# Substitutions in a minibinder against a mycobacterial PPE protein

The target was a PPE family domain-containing protein from Mycobacteriaceae.

Target sequence: MPETNLIIGENWPHYDETAYAREADSQRVYAEQSGTASQAALAAADYTKPSFQGAAGTELTQRLTDRHHAHTEDETRHHNVAGWLDLANQNITWAKNTMNTATTDYHRSYEDAARRAIEETWTQQQLRDVKAILVQQAQNKVASTRSAFDDNHAAIAAGIASGAPPVAPKSLPAAAITHPPGTVVEA

Starting binder sequence: MSRLERRAKAFKRFVRSYAERNGYEIENLMAYIKDDGSIPSLVAIASIRKKGSDEPPQFLGFEDEEGEELSQPDPNVSKELYEEYKKFLAQ

Co-folded model of the target and the binder:
């Protein structure tokens, strides 16, 4: 469809949303591994505390307790990154769907205009002028969607780099979020 | 009468009045409510040409959704004509 290419232009987000979802799952596996290591360190600390006395036993117990907490922190960081990657997937999916909807809406609007042109005996210039406005409005929707997508993607990248708890980007509509931050995906 | 129907009538009144006062001929004047199964919107288009001039026509065109403020004008819209239309609506 020539108008589809004109409307979308160079705005199509060339990202693989499924790759982001797969990496989110990998991060959850890493979180499970960290959780297992955390429990193993805790169990070892509990065993050591009554079994090994004196300064050396106290130091060993403290080192194992420190490892338990470090592994728990790693588990949290992996869950946070997984949440950010789910948001990346949702942002890409939303942008693609919104751009596709903009083109579908244009075609529907133009079909309506073409019917009116016949019924109301419009000139060719009148139909061309209507088409130009409809194309421009669709182009505006695509461009604004791309701008919001880019802002969201940058915020998500910063979130991944920091490991902070995930937060839905401001310009990502709530309806696009199917895996809210902090939700554990079931096995 | 819906808000969009009132806007359509207001748009036509503005263009006719402006063209008469300023010596323009109207080449195109259309306003209709889009019926495509989505949220209703007004498609409004005017093209006016100064009588006795070889200058290109001035164009005013936009799409407006029901209940939303008027959009920014398209790049092809006469800025002066659009500002006069906004003044007309504010009266």
């Amino acid at each position: 469809m020539p108008e589809t290419n004109l409307i979308i232009g160079e705005n199509w987000p060339h990202y693989d949303e499924t790759a982001y979802a797969r990496e989110a799952d990998s991060q959850r596996v890493y979180a499970e591994q960290s959780g297992t290591a955390s429990q193993a360190a805790l169990a070892a600390a509990d065993y050591t505390k009554p079994s090994f006395q004196g300064a050396a036993g106290t130091e060993l117990t403290q080192r194992l307790t420190d490892r338990h907490h470090a592994h728990t922190e790693d588990e949290t960081r992996h869950h946070n990154v997984a949440g950010w990657l789910d948001l990346a997937n949702q942002n890409i999916t939303w942008a693609k769907n919104t751009m596709n909807t903009a083109t579908t809406d244009y075609h529907r609007s133009y079909e309506d205009a073409a019917r009116r042109a016949i019924e109301e005996t419009w000139t060719q210039q009148q139909l061309r002028d209507v088409k130009a406005i409809l194309v421009q409005q669709a182009q505006n929707k695509v461009a604004s969607t791309r701008s919001a997508f880019d802002d969201n993607h940058a915020a998500i990248a910063a979130g991944i780099a920091s490991g902070a708890p995930p937060v839905a980007p401001k310009s990502l509509p709530a309806a696009a979020i199917t895996h809210p931050p902090g939700t554990v995906v079931e096995a | 009468m819906s808000r969009l129907e009132r806007r359509a009538k207001a748009f036509k009144r503005f263009v006719r009045s402006y063209a008469e006062r300023n010596g323009y001929e109207i080449e195109n004047l259309m306003a209709y409510i889009k019926d495509d199964g989505s949220i209703p919107s007004l498609v409004a288009i005017a093209s006016i040409r100064k009588k006795g001039s070889d200058e290109p026509p001035q164009f005013l065109g936009f799409e407006d959704e029901e209940g939303e403020e008027l959009s920014q004008p398209d790049p092809n819209v006469s800025k002066e004509l659009y500002e006069e239309y906004k003044k007309f609506l504010a009266q």

Every structure, and every judgment of whether a change strengthened, weakened or maintained binding, came from computation rather than measurement.

## The binder's strands

The first mutant combined V43F and I45A and, all told, was predicted to bind more weakly than the starting design. On the binder's second strand, Ile45 had packed against target Asp129, Val130 and Ile133, while Val43 only grazed target Leu134. The mutant could not be placed reliably on the target. Alanine may have left a hydrophobic gap, or phenylalanine may have crowded the interface. The starting sequence remained the working design.

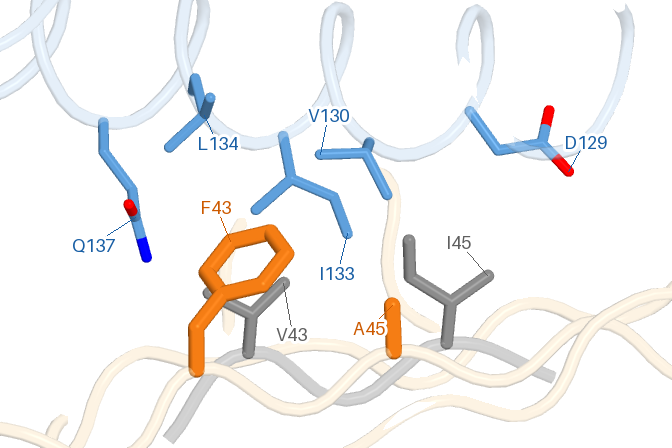
I45A and V43F, with old side chains in gray, new ones in orange, and target Asp129, Val130, Ile133 and Leu134 in blue. In every panel, a dashed line is a polar contact in that particular model; the text counts only contacts that most of the models share.

With K34N engineered into its first strand, the binder was predicted to be a looser partner. Lys34 had rested against target Ser109 and hydrogen-bonded to it. Asparagine can also form hydrogen bonds, but it is shorter and uncharged. No dependable bound structure emerged to show which difference mattered in this setting, and Lys34 stayed.

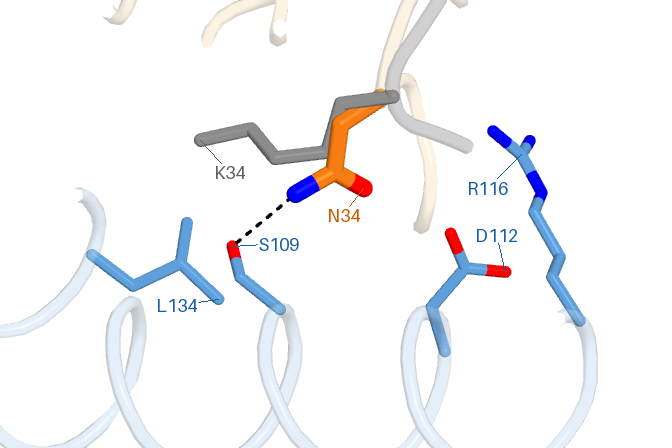
K34N beside target Ser109, Asp112, Arg116 and Leu134.

Predicted binding with G61S and E65N worsened. Both positions lay on the binder's third strand, where Gly61 had brushed target Ile133 and Glu65 had no consistent partner. The mutant's placement was uncertain, and such sparse contacts did not explain the loss. Neither substitution was kept.

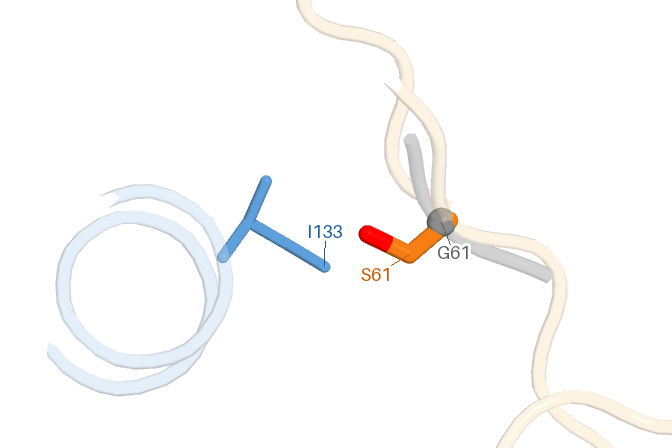
G61S near target Ile133, with the mutant overlaid on the working design's pose.

For M30I with Y32V, the computed verdict was weaker binding, and the pair was dropped. On the binder's first strand, Met30 had packed against target Trp122, Gln126 and Val130, and Tyr32 against target Arg116, Trp122 and Val130. The mutant had no convincing bound arrangement. Isoleucine and valine generally suit strands, but these compact, branched side chains may have lacked the reach to cover this patch.

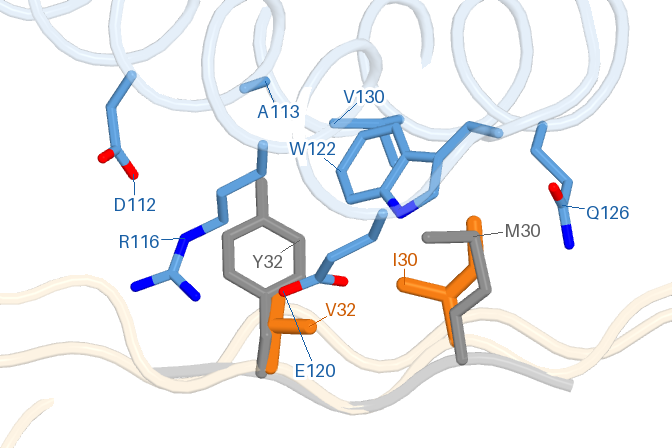
Y32V and M30I overlaid on the working design's pose, near target Arg116, Trp122, Gln126 and Val130.

## The loop after the first strand

Where D36A was made, the binder's predicted affinity climbed sharply. Asp36 had lain against target Arg108 and Ser109, hydrogen-bonding to the serine. Ala36 packed against target Arg108 and Asp112 instead, and binder Ser38 gained a hydrogen bond to target Asp105. Hydrogen bonds were also lost, from binder Asn28 to target Asp129 and from the backbone of binder Asp35 to target Asp112.

A likely reading is that the aspartate's negative charge was unwelcome near target Asp105 and Asp112, and that a small neutral side chain let the loop settle. Relieving repulsion can be worth more than keeping a hydrogen bond. This mutant became the working design.

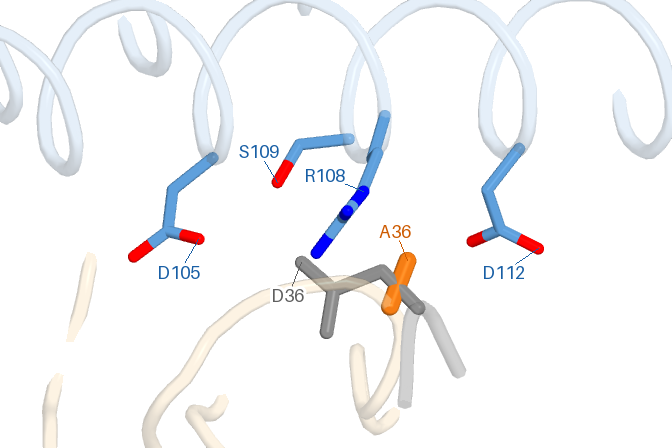
D36A among target Asp105, Arg108, Ser109 and Asp112.

## The first and third strands

For M30S with E65D, predicted binding was much lower, and both were discarded. In the working design, Met30 packed against target Trp122 and Gln126, and Glu65 now formed a salt bridge with target Lys141. The mutant yielded no trustworthy complex. Serine offers little nonpolar surface to a tryptophan ring, and aspartate holds its charge on a shorter arm than glutamate, so either could have been responsible.

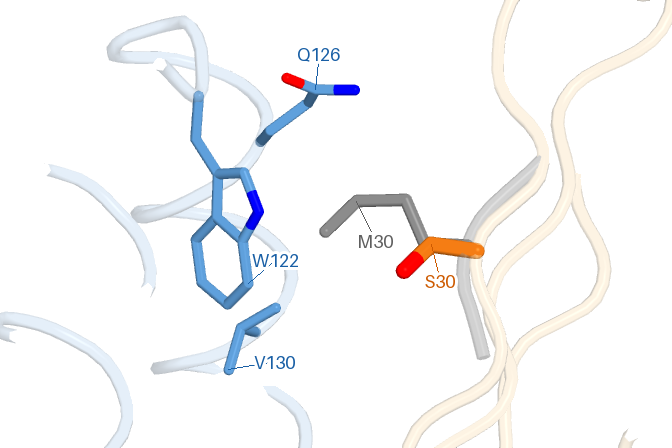
M30S overlaid on the working design's pose, beside target Trp122, Gln126 and Val130.

The mutant carrying E63P and E65N was, on balance, predicted to bind more weakly. Binder Glu63 had packed against target Gln137, and Pro63 reached Ile133 as well. Binder Lys34 also gained a hydrogen bond to target Gln137. Asn65, however, merely skimmed that glutamine, and the salt bridge to target Lys141 disappeared. Losing the charge pair plausibly outweighed the added contacts, although neither substitution was tested alone. The working design was unchanged.

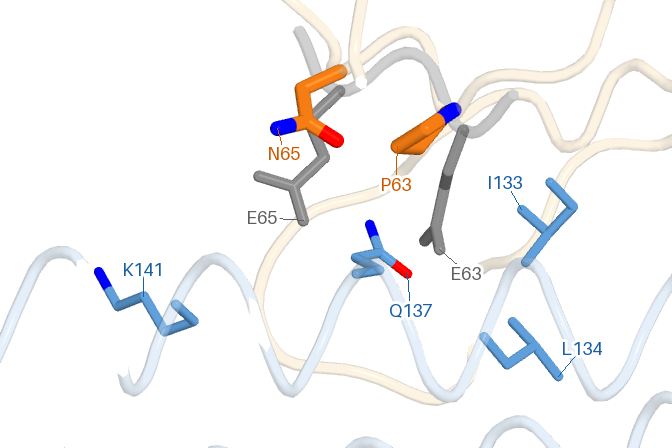
E63P and E65N facing target Ile133, Leu134, Gln137 and Lys141.

Introducing I33D and F59N made the binder a far looser partner in the prediction. Binder Ile33 had hydrogen-bonded through its backbone to target Arg116, and Phe59, on the third strand, had leaned on target Asp129. The mutant's position could not be established. A backbone bond needs no particular side chain, but aspartate favors strands poorly and might have disturbed it; losing the aromatic ring was another possible cost. Both were set aside.

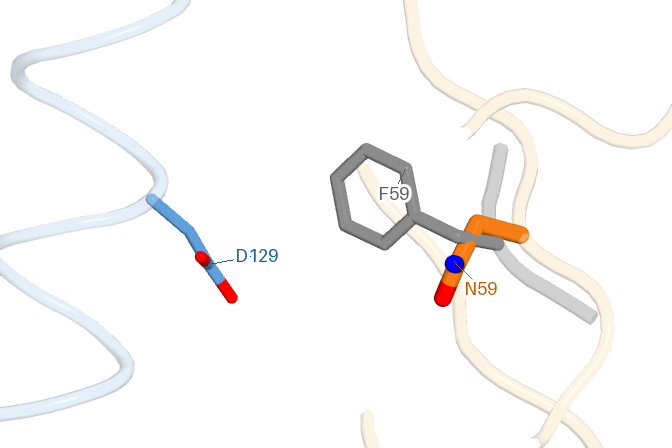
F59N overlaid on the working design's pose, next to target Asp129.

Modelled binding with M30V and E65S declined. Binder Val30 retained methionine's contacts with target Trp122 and Gln126, whereas Ser65 found nothing to replace the salt bridge to target Lys141. Elsewhere, binder Asn28 regained its hydrogen bond to target Asp129, and Ser38 lost its bond to target Asp105. The missing charge was again a reasonable suspect, though valine could have contributed. Neither was carried forward.

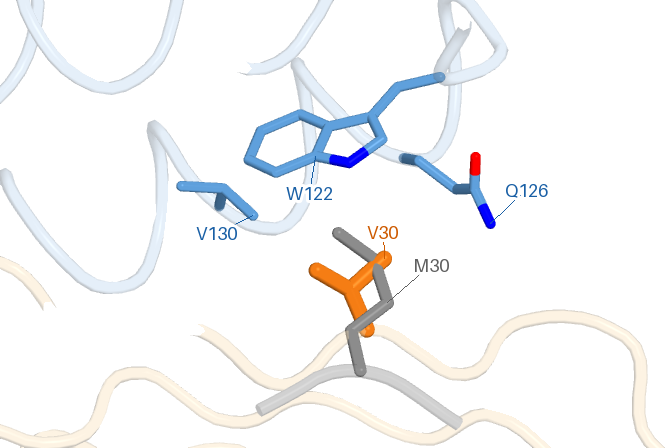
M30V beside target Trp122, Gln126 and Val130.

The computed verdict on Y32L was much weaker binding. Binder Tyr32 had spanned target Arg116, Trp122 and Val130, and with leucine no reliable complex was found. Because this substitution came alone, it showed that hydrophobic character was not sufficient here. Tyrosine's broad, flat ring probably suited the arginine and tryptophan better, and it was retained.

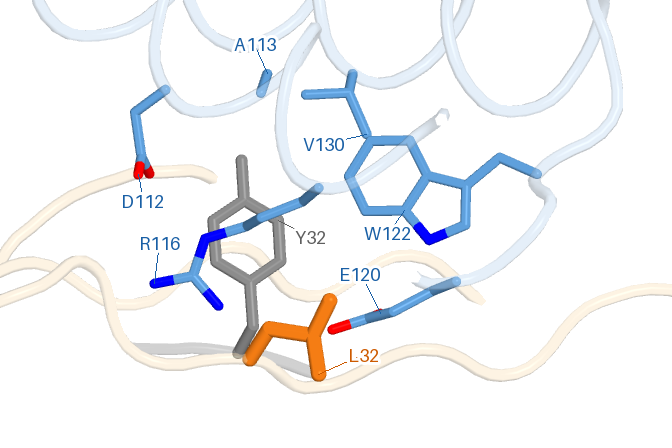
Y32L overlaid on the working design's pose, near target Arg116, Trp122 and Val130.

Where N28S and Y32M were made together, expected affinity fell steeply. Binder Asn28 had packed against and hydrogen-bonded to target Gln126, beside the patch covered by Tyr32. The mutant's contacts could not be assigned with confidence. Given the leucine result, removing the ring was the likelier cause, but the shorter serine may have added to the loss. The working design kept both original residues.

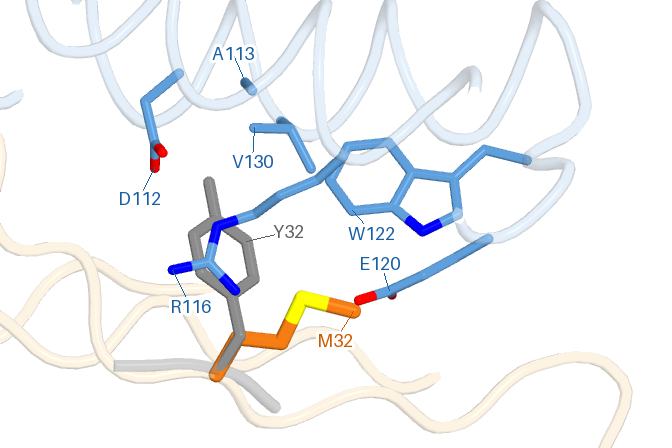
Y32M overlaid on the working design's pose, with target Arg116, Trp122 and Val130.

For K34N with E63L, predicted binding was higher. Binder Lys34 had contacted and hydrogen-bonded to target Ser109; Asn34 bonded to that residue's backbone and packed against both Ser109 and Asp112. Binder Leu63 kept glutamate's contact with target Gln137 and added Ile133, a natural partner for a nonpolar side chain. Binder Met30 also reached target Val130, and Tyr32 gained hydrogen bonds to target Asp112 and the backbone of Ala113.

K34N alone had been unfavorable in the starting design. Leucine may therefore have supplied the gain, or asparagine may have fitted better once Ala36 was present. Both substitutions entered the working design.

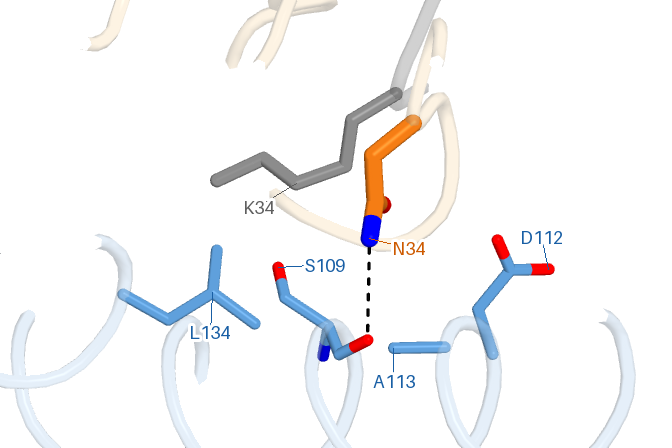
K34N with target Ser109, Asp112, Ala113 and Leu134.

## The edges of the interface

Taken together, D64L and D74N were predicted to make the binder hold the target more strongly. Neither aspartate nor leucine at binder position 64 made steady contact. In a binder loop, Asp74 had grazed target Gln136, and Asn74 lightly touched Ile133 too.

Other contacts shifted. Binder Asn28 packed against target Gln126, Asn34 gained a hydrogen bond to target Ser109, and Glu65 recovered its salt bridge to target Lys141, which had lapsed in the preceding design. Binder Tyr32 lost its new hydrogen bonds and its packing against target Ala113. Removing negative charge may have helped against an acidic target, but the direct contacts did not explain the gain. Both substitutions were carried forward.

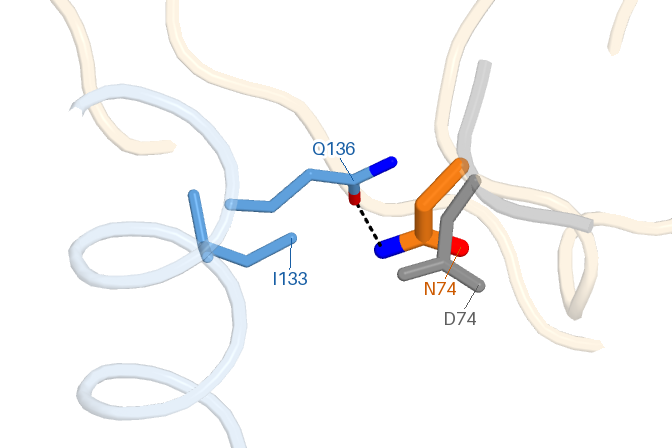
D74N near target Ile133 and Gln136.

With L63P and E83R built in, the binder was predicted to be an essentially unchanged partner. Leu63 by now packed only against target Gln137, while Pro63 also met Ile133 and Gln136. Binder Ser41 gained a hydrogen bond to target Gln137, and Val43 packed against target Ile133. Position 83, on the binder's second helix, had no lasting contact before or after. The extra contacts brought no evident benefit, and the working design stood.

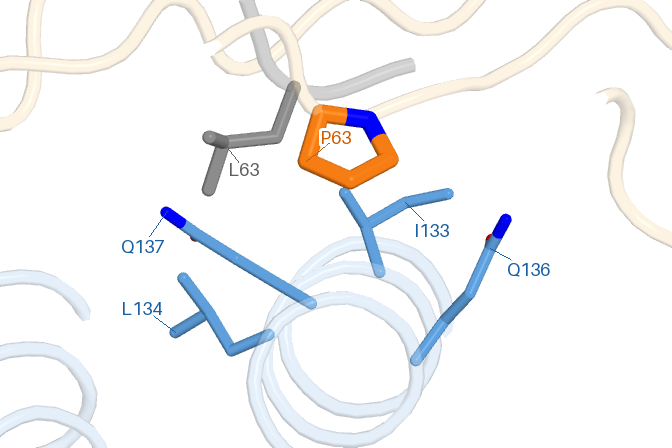
L63P beside target Ile133, Leu134, Gln136 and Gln137.

Predicted binding with I33W and A36Y worsened greatly. Binder Ile33 had supplied the backbone bond to target Arg116, and Ala36 had fitted against target Arg108 and Asp112. No credible placement emerged for the mutant. Tyrosine may have been too large for the space alanine occupied, or tryptophan may have disrupted the first strand. Neither was adopted.

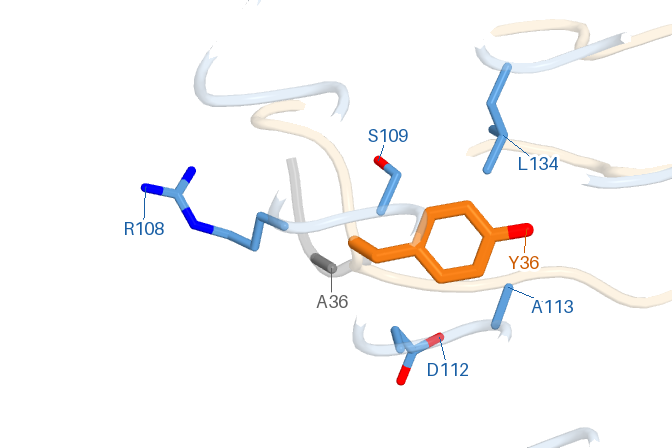
A36Y near target Arg108, Ser109, Asp112 and Ala113.

## The whole interface

The best design overall carried K34N, D36A, E63L, D64L and D74N. It was predicted to bind far better than the starting design, and its interface was modelled with confidence.

Final binder sequence: MSRLERRAKAFKRFVRSYAERNGYEIENLMAYINDAGSIPSLVAIASIRKKGSDEPPQFLGFLLEEGEELSQPNPNVSKELYEEYKKFLAQ

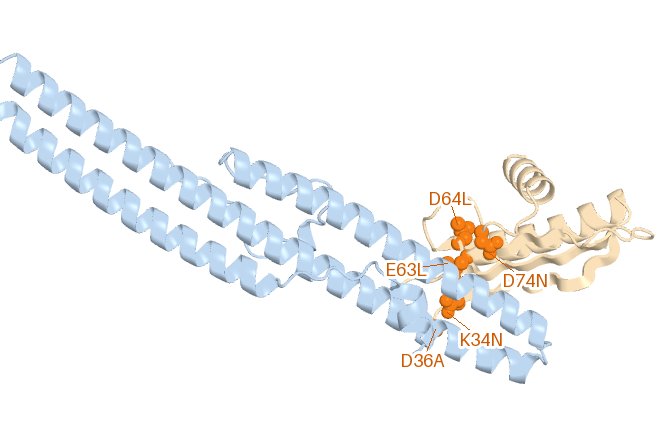
The final complex, with the target in pale blue, the binder in pale orange and side chains that differ from the start as orange spheres.

The predictions favored a binder that covered target Arg116, Trp122 and Val130 with an aromatic Tyr32, supported by a long, nonpolar Met30, while Ile45 covered target Val130 and Ile133. The clearest gain came from a small, neutral residue at binder position 36, with nearby Ser38 bonding to target Asp105. Around these, the favored design paired binder Asn28 with target Gln126, the Ile33 backbone with Arg116, Asn34 with Ser109, Phe59 with Asp129, Leu63 with Gln137, and Glu65 with Lys141.

The predictions argued most directly against aspartate at binder position 36 and against replacing the ring at 32 with leucine. Less certainly, because the substitutions came in pairs, they disfavored shortening Met30 or Ile45, replacing Ile33 or Phe59, putting bulky rings at 36 or 43, and shortening or neutralizing Glu65.